# Redesigning an antibody Fv against a Vibrio GGDEF domain-containing protein

The target, a GGDEF domain-containing protein from an unclassified Vibrio: ELTGCYSRFKGNQLIEQQIQRAQPFTLLYIDLDGFKAVNDEFGHDAGDKVLQITAQRILHLLDDGQFATRIGGDEVILCLPNIEDTKELEQFQSFLQHACRAPMFIHFQNVHIGLSVGLARFPHEGSCSDSLIQHADQMMYLTKRSRT

The starting Fv, numbered sequentially along each chain: VH: EVQLQESGPSLVKPSQTLSLTCSVTGDSIIRFEWSWIRKFPGNKLEYMGYIDLLGDTFYHPSLKSRISITRDTSKNQYYLQLNSVTTEDTATYYCASFTYPVWGAGTTVTVSS VL: DIVLTQSPATLSVTPGDSVSLSCRASQSVDLMLHWYQQKSHESPRLLIKYATLRASGIPSRFSGSGSGTDFTLSINSVETEDFGMYFCQQSYNDVYTFGGGTKLEIK

Backbone model:
Amino acid sequence: ELTGCYSRFKGNQLIEQQIQRAQPFTLLYIDLDGFKAVNDEFGHDAGDKVLQITAQRILHLLDDGQFATRIGGDEVILCLPNIEDTKELEQFQSFLQHACRAPMFIHFQNVHIGLSVGLARFPHEGSCSDSLIQHADQMMYLTKRSRT
Amino acid sequence: EVQLQESGPSLVKPSQTLSLTCSVTGDSIIRFEWSWIRKFPGNKLEYMGYIDLLGDTFYHPSLKSRISITRDTSKNQYYLQLNSVTTEDTATYYCASFTYPVWGAGTTVTVSS
Amino acid sequence: DIVLTQSPATLSVTPGDSVSLSCRASQSVDLMLHWYQQKSHESPRLLIKYATLRASGIPSRFSGSGSGTDFTLSINSVETEDFGMYFCQQSYNDVYTFGGGTKLEIK
């Protein structure tokens, strides 16, 4: 695996297990800002390294029971069991943004990326894996659009 | 839960090659970067290098001419080779992932005639 | 290499005292500074990651602060199991480095 994240299939399976336990959790849908530009300017190998480094930084932030799933090329979903508090989520997002935007030295270049993040809380914002992911994706997209 | 165990000789003669194995259990080694670190008798820690998820390596510049890190994904193991050792290579050697994070218990290697 | 300078080299205290350990980096490492504890005959144990975030299972008496070049590990009310070596480590670039350590010992 390029990133060390779970596959879409395995990640969905784990999310459904959380739902079956009726335990509250929060999903974060993450998109890498500027990833296409990295590929376009520095090539596909550089983009792969950016993705690998970013994913490893994300994994380092996670606690026991939390996990990350790679949905697509530059999209990652985090599952955070038993975190629903707005202040805790804001603190987590702050650490996430700081850790991931630290410079990456790739091909002797100093590369920076940002993250767009959307949230969905189980059970409040969805009752199944697909609806929670769709909600978080929509919130992430709205956040991304409000910046432009 | 991921666990790491170092194995290899406790005594190596000068000019020989030090070879160590790190056995990983609890998860696949392709999910993380894996490092070797050593602690000298004076409690100084030295980062030696890593092997990444794709099998590409990074070595500390001071060791680059003598070090090799490899892995065997089918055995879930990764390895350290350090060539042309001297008594200054006497240390406790650790395998670790900084990302998981997890460290092995360490194995002490003495380089002596 | 990014040099991490830890001070003091040795800190002698009585259980119950509160202490602060310093780590200074030769250049900014942003938040990419981590703290480890190593007791005799044990492997290093991660205490604090990303300057301020306690690792899983670490008691609340441990806390970290700082960013950039100046970092502090604080131990509120030292307990007998806390004596040992403390190292900072940076992951800002591929050449990870460790500080020289601070020995926390009983007075």

All structures and outcomes here are computed predictions, and none has been checked by experiment.

Mutant 1. Tyrosine in place of VH Arg31 and asparagine in place of VH Leu53 are predicted to impair binding severely. Originally, the arginine hydrogen-bonds to the backbone of target Gly4 and, through its own backbone, to Gln56, while the leucine rests against Thr3, Gln52 and Gln56. The mutant cannot be placed reliably on the target, and neither substitution can be blamed alone.

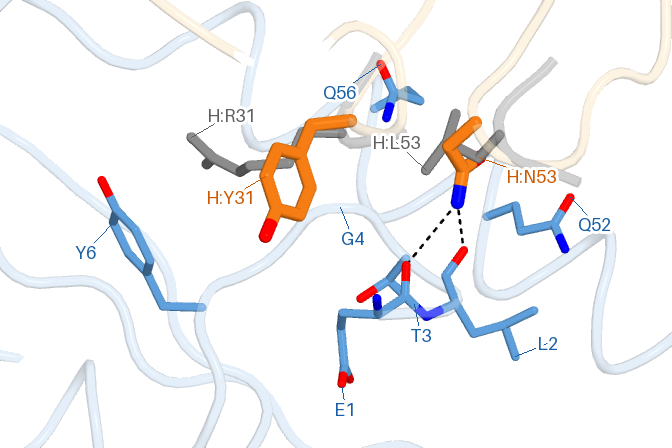
Tyrosine at VH 31 and asparagine at VH 53 near target Thr3, Gly4, Gln52 and Gln56, with old side chains gray, new ones orange and target residues blue. Only one of the repeated predictions is pictured each time, with dashes for its possible hydrogen bonds; some don't hold up in repeat predictions, and the text doesn't count them.

Mutant 2. With lysine in place of VH Arg31, glutamate in place of VH Leu54, serine in place of VL Asp30 and arginine in place of VL Leu53, the predicted effect is strongly negative. The substitutions disturb the partner of target Gly4 and remove the leucines covering target Leu2 and Phe95. No dependable complex emerges to show which change matters.

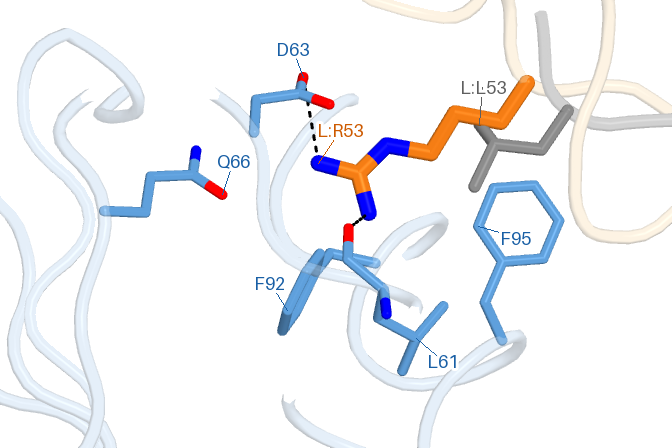
Arginine at VL 53 near target Leu61, Asp63, Phe92 and Phe95.

Mutant 3. Histidine in place of VH Phe98 comes out behind in the prediction. The position loses its backbone hydrogen bond to target His60, although VH Glu33 and VH Asp52 gain bonds to target Gln52. The phenyl ring may help position the loop's backbone in a way the smaller, more polar histidine cannot.

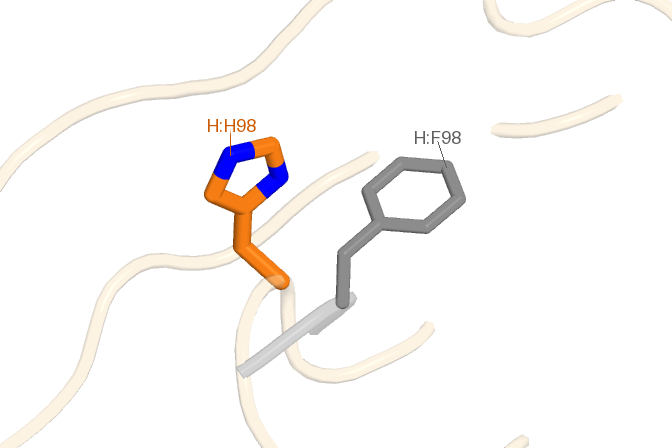
Histidine at VH 98, with no target residue close enough to draw.

Mutant 4. Tyrosine in place of VH Phe32 leaves predicted binding about the same. Either ring only grazes target Gln56, so the added hydroxyl appears to find no useful partner.

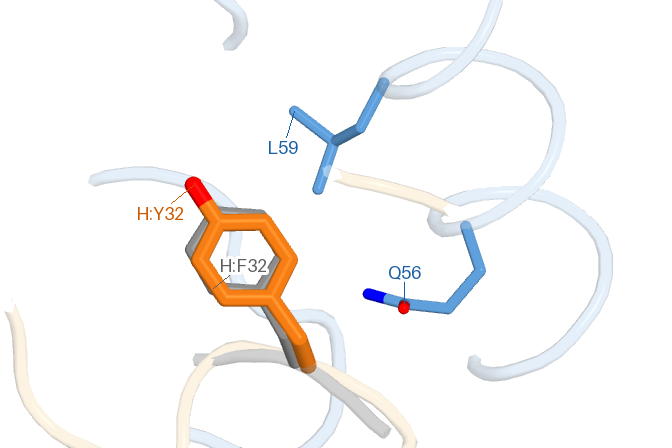
Tyrosine at VH 32 near target Gln56 and Leu59.

Mutant 5. Valine in place of VH Ile29, together with tyrosine in place of VH Phe32, comes out level in the prediction. Neither residue at VH 29 makes lasting contact with the target, and the tyrosine again just brushes target Gln56. The starting Fv remains the best design so far.

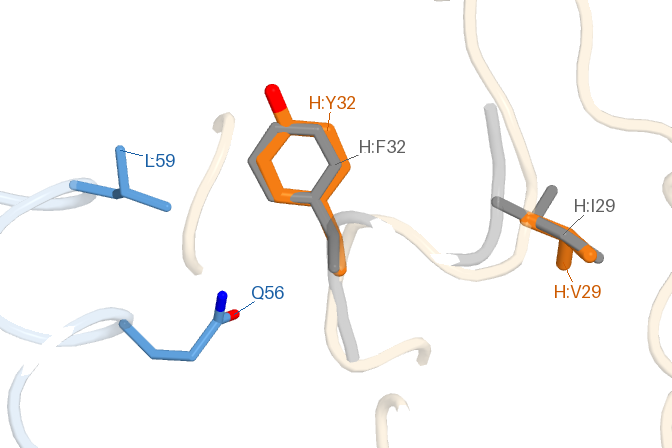
Valine at VH 29 and tyrosine at VH 32, with target Gln56 and Leu59.

Mutant 6. Asparagine in place of VH Thr99 is predicted to impair binding. Threonine hydrogen-bonds to target Gln56 and fits against Gln56 and Leu59, whereas asparagine turns to His60. Despite gains elsewhere, the bonds from VH Phe98 to target His60 and VL Ser56 to target Asp64 disappear. Threonine's hydroxyl and methyl probably suit this partly polar, partly hydrophobic spot better than an amide.

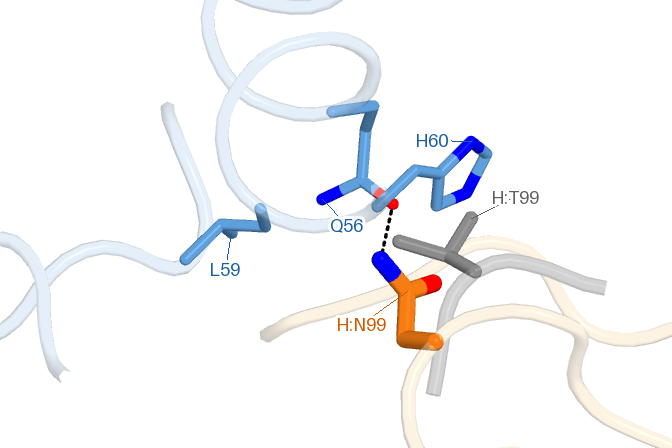
Asparagine at VH 99 near target Gln56, Leu59 and His60.

Mutant 7. Isoleucine in place of VL Leu31 comes out ahead in the prediction, giving a new best design so far. Both isomers lie against target His98, so the contacts do not explain the gain. Branching nearer the backbone may give a snugger fit.

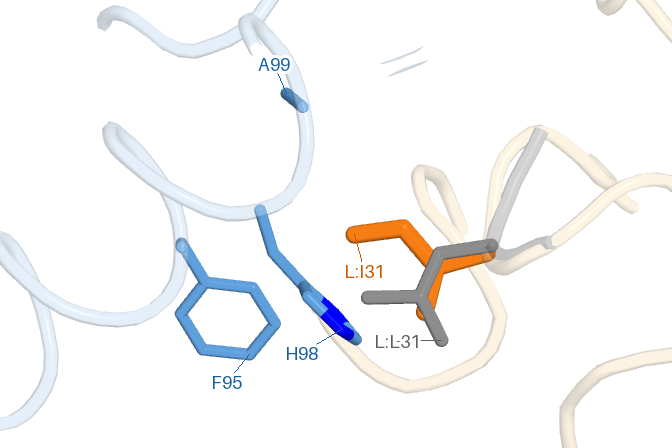
Isoleucine at VL 31 near target Phe95, His98 and Ala99.

Mutant 8. Arginine in place of both VH Leu54 and VL Leu53 is predicted to improve binding, and both are kept. VH Arg54 retains contact with target Leu2 and adds a salt bridge to Asp48. VL Arg53 still meets target Phe95, reaches Leu61 and Phe92, hydrogen-bonds to the Leu61 backbone and pairs with Asp63, as VL Lys49 now does too. Each arginine seems to preserve leucine's packing with its long stem while its charged tip reaches an acid, though their separate contributions are unknown.

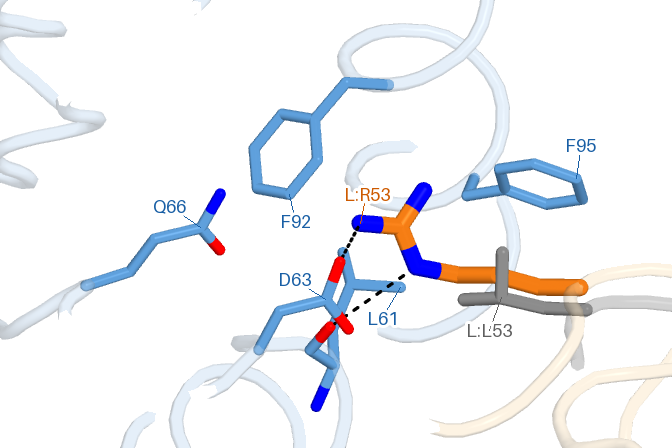
Arginine at VL 53 with target Leu61, Asp63, Phe92 and Phe95.

Mutant 9. For phenylalanine in place of VH Glu33, the predicted effect is positive, and the substitution is carried forward. The backbone hydrogen bond to target Gln56 survives, and the ring now lies across Gln52, Ile53 and Gln56. VH Tyr50 also gains a bond to target Lys49. Covering this helix face apparently outweighs some packing lost by neighboring VH residues.

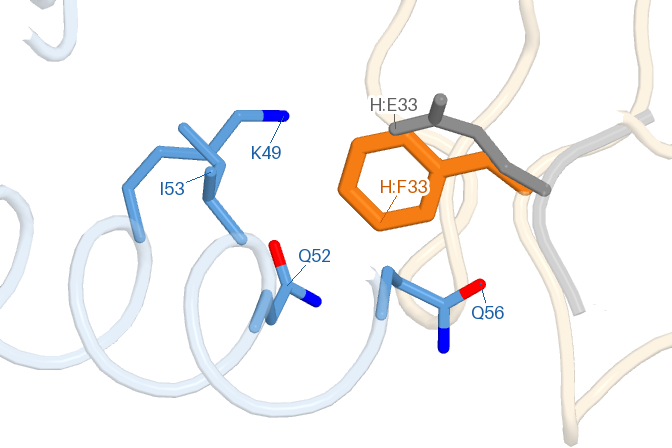
Phenylalanine at VH 33 near target Lys49, Gln52, Ile53 and Gln56.

Mutant 10. Valine in place of VH Ile29, tyrosine in place of VH Phe32, glycine in place of VL Thr52 and glutamate in place of VL Asp94 together come out ahead in the prediction, and all are kept. The contacts offer little explanation: none of the new residues does more than skim the target. VL Tyr50 settles against target Phe95 as VL 52 withdraws, while hydrogen bonds to target Gln56 and His98 are lost. The VH pair's neutrality in mutant 5 hints at the VL changes, but the background differs.

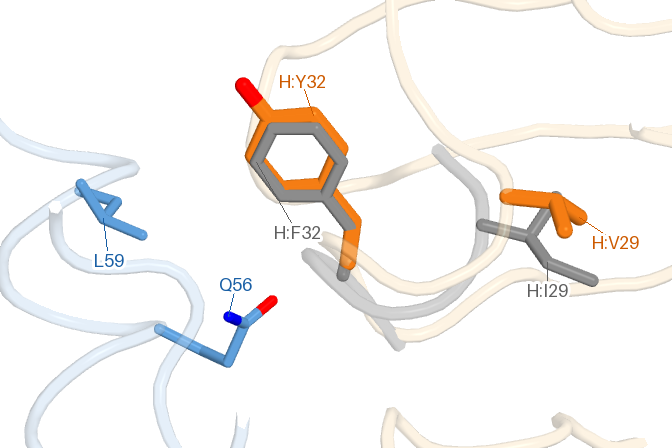
Valine at VH 29 and tyrosine at VH 32, with target Gln56 and Leu59.

Mutant 11. Tyrosine in place of VH Arg31, leucine in place of VH Arg54, isoleucine in place of VL Lys49 and glutamate in place of VL Arg53 are predicted to impair binding greatly. No trustworthy arrangement of the complex results. Removing the positive groups paired with target Asp48 and Asp63, and putting an acid near Asp63, is a plausible cause, although the arginine serving target Gly4 goes too.

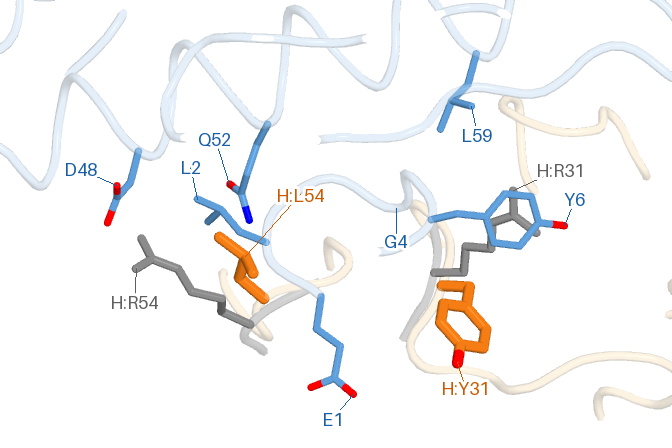
Tyrosine at VH 31 and leucine at VH 54, overlaid on the earlier design's pose, with target Leu2, Gly4 and Asp48.

Mutant 12. With methionine in place of VH Phe33, aspartate in place of VH Tyr50, serine in place of VL Gly52 and glutamine in place of VL Ser56, the predicted effect is negative. Methionine still touches target Gln56 but loses the backbone bond to it and the packing against Gln52. Aspartate lacks tyrosine's bond to target Lys49, perhaps being too short despite its complementary charge. The VL contacts are unchanged, making the VH substitutions the likelier cause.

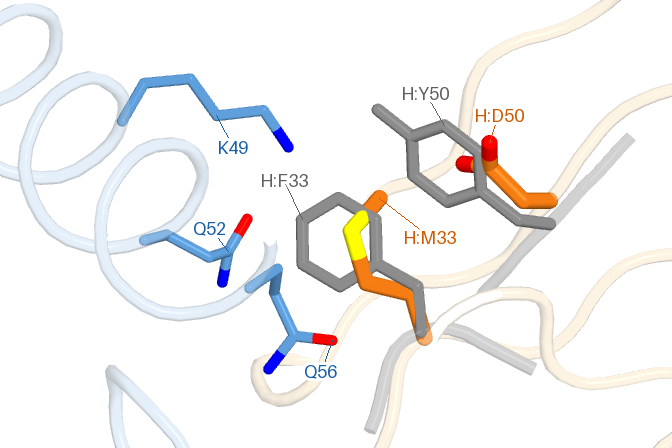
Methionine at VH 33 and aspartate at VH 50, with target Lys49, Gln52 and Gln56.

Mutant 13. Leucine in place of VH Ile30, glutamate in place of VH Asp52, aspartate in place of VH Phe98 and arginine in place of VL Gly52 come out far behind in the prediction. The substituted positions keep their contacts and even add some, with target Gln52 and Phe95. Elsewhere, however, VH Phe33, VH Tyr50 and VL Arg53 lose hydrogen bonds to target Gln56, Lys49 and Leu61, respectively. This suggests a wider shift in fit that cannot be traced to one substitution.

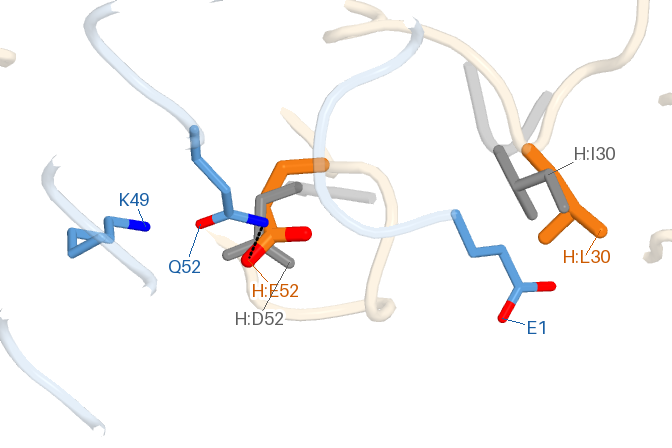
Leucine at VH 30 and glutamate at VH 52, with target Glu1, Lys49 and Gln52.

Mutant 14. Threonine in place of VH Leu53 makes little difference to predicted binding and is not adopted. Leucine's packing against target Glu1, Leu2 and Thr3 gives way to hydrogen bonds with the Leu2 backbone and Gln52, apparently an even trade.

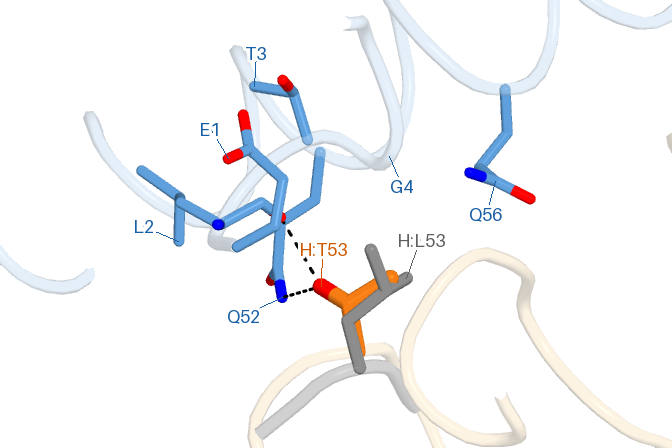
Threonine at VH 53 near target Glu1, Leu2, Thr3 and Gln52.

Mutant 15. Leucine in place of VH Ile30, isoleucine in place of VH Phe98, serine in place of VH Thr99 and lysine in place of VL Tyr92 are predicted to impair binding. Isoleucine loses the backbone bond to target His60. Serine keeps the bond to target Gln56 but shifts its packing from Gln56 and Leu59 to His60, and lysine gives up the ring's fit against target Pro103 and Phe105. Any of these losses could contribute.

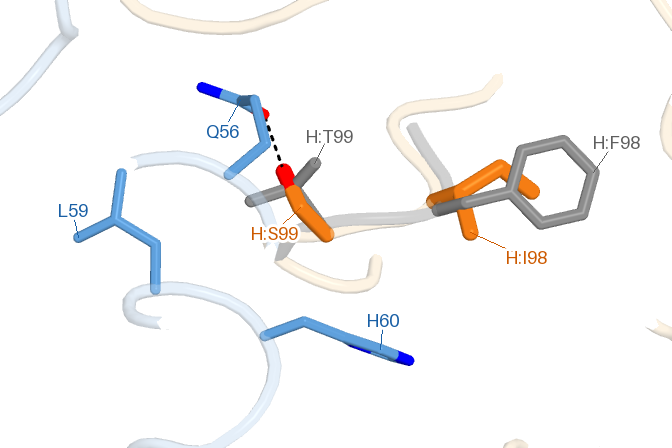
Isoleucine at VH 98 and serine at VH 99 near target Gln56, Leu59 and His60.

The best design overall is mutant 10, which comes out far ahead of the start in the prediction. It carries Val29, Tyr32, Phe33 and Arg54 in VH, and Ile31, Gly52, Arg53 and Glu94 in VL.

Its sequence is: VH: EVQLQESGPSLVKPSQTLSLTCSVTGDSVIRYFWSWIRKFPGNKLEYMGYIDLRGDTFYHPSLKSRISITRDTSKNQYYLQLNSVTTEDTATYYCASFTYPVWGAGTTVTVSS VL: DIVLTQSPATLSVTPGDSVSLSCRASQSVDIMLHWYQQKSHESPRLLIKYAGRRASGIPSRFSGSGSGTDFTLSINSVETEDFGMYFCQQSYNEVYTFGGGTKLEIK

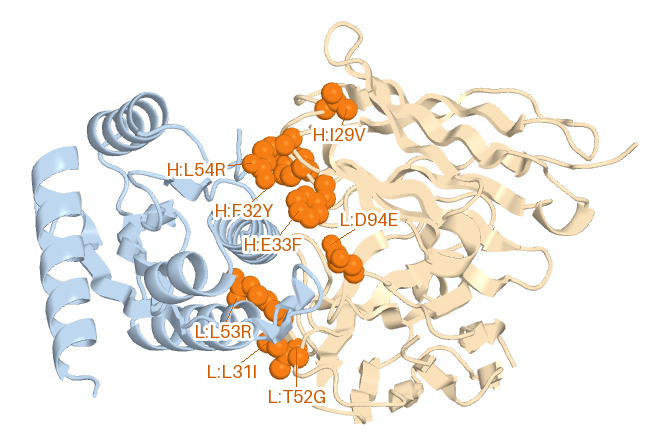
The final complex, with the target pale blue, the binder pale orange and side chains that differ from the start as orange spheres.

Against this target, the predictions favor a binder that covers the helix from Asp48 to Leu61 and answers the acids at either end. Long, positive side chains suit those ends: VH Arg54 for target Asp48, and VL Lys49 and VL Arg53 for target Asp63 and the nearby backbone. In between, they favor an aromatic ring at VH 33 over target Gln52 and Gln56, a compact threonine at VH 99, and phenylalanine at VH 98, whose backbone meets target His60. VH Tyr50 and VH Asp52 supply polar partners for target Lys49.

Beside that helix, the modelled interface uses hydrophobic and aromatic side chains, with VL Ile31 and VL Tyr50 around target Phe95 and Ala99, and VL Tyr92 against target Pro103 and Phe105. There is latitude at VH 29, VH 32 and VH 53, where valine, tyrosine and threonine, respectively, are tolerated.

The predictions argue against histidine at VH 98 and asparagine at VH 99. Less certainly, because the evidence comes from combined substitutions, they discourage stripping away the positive charges or replacing VH Arg31, which is altered in every mutant that lacks a reliable complex.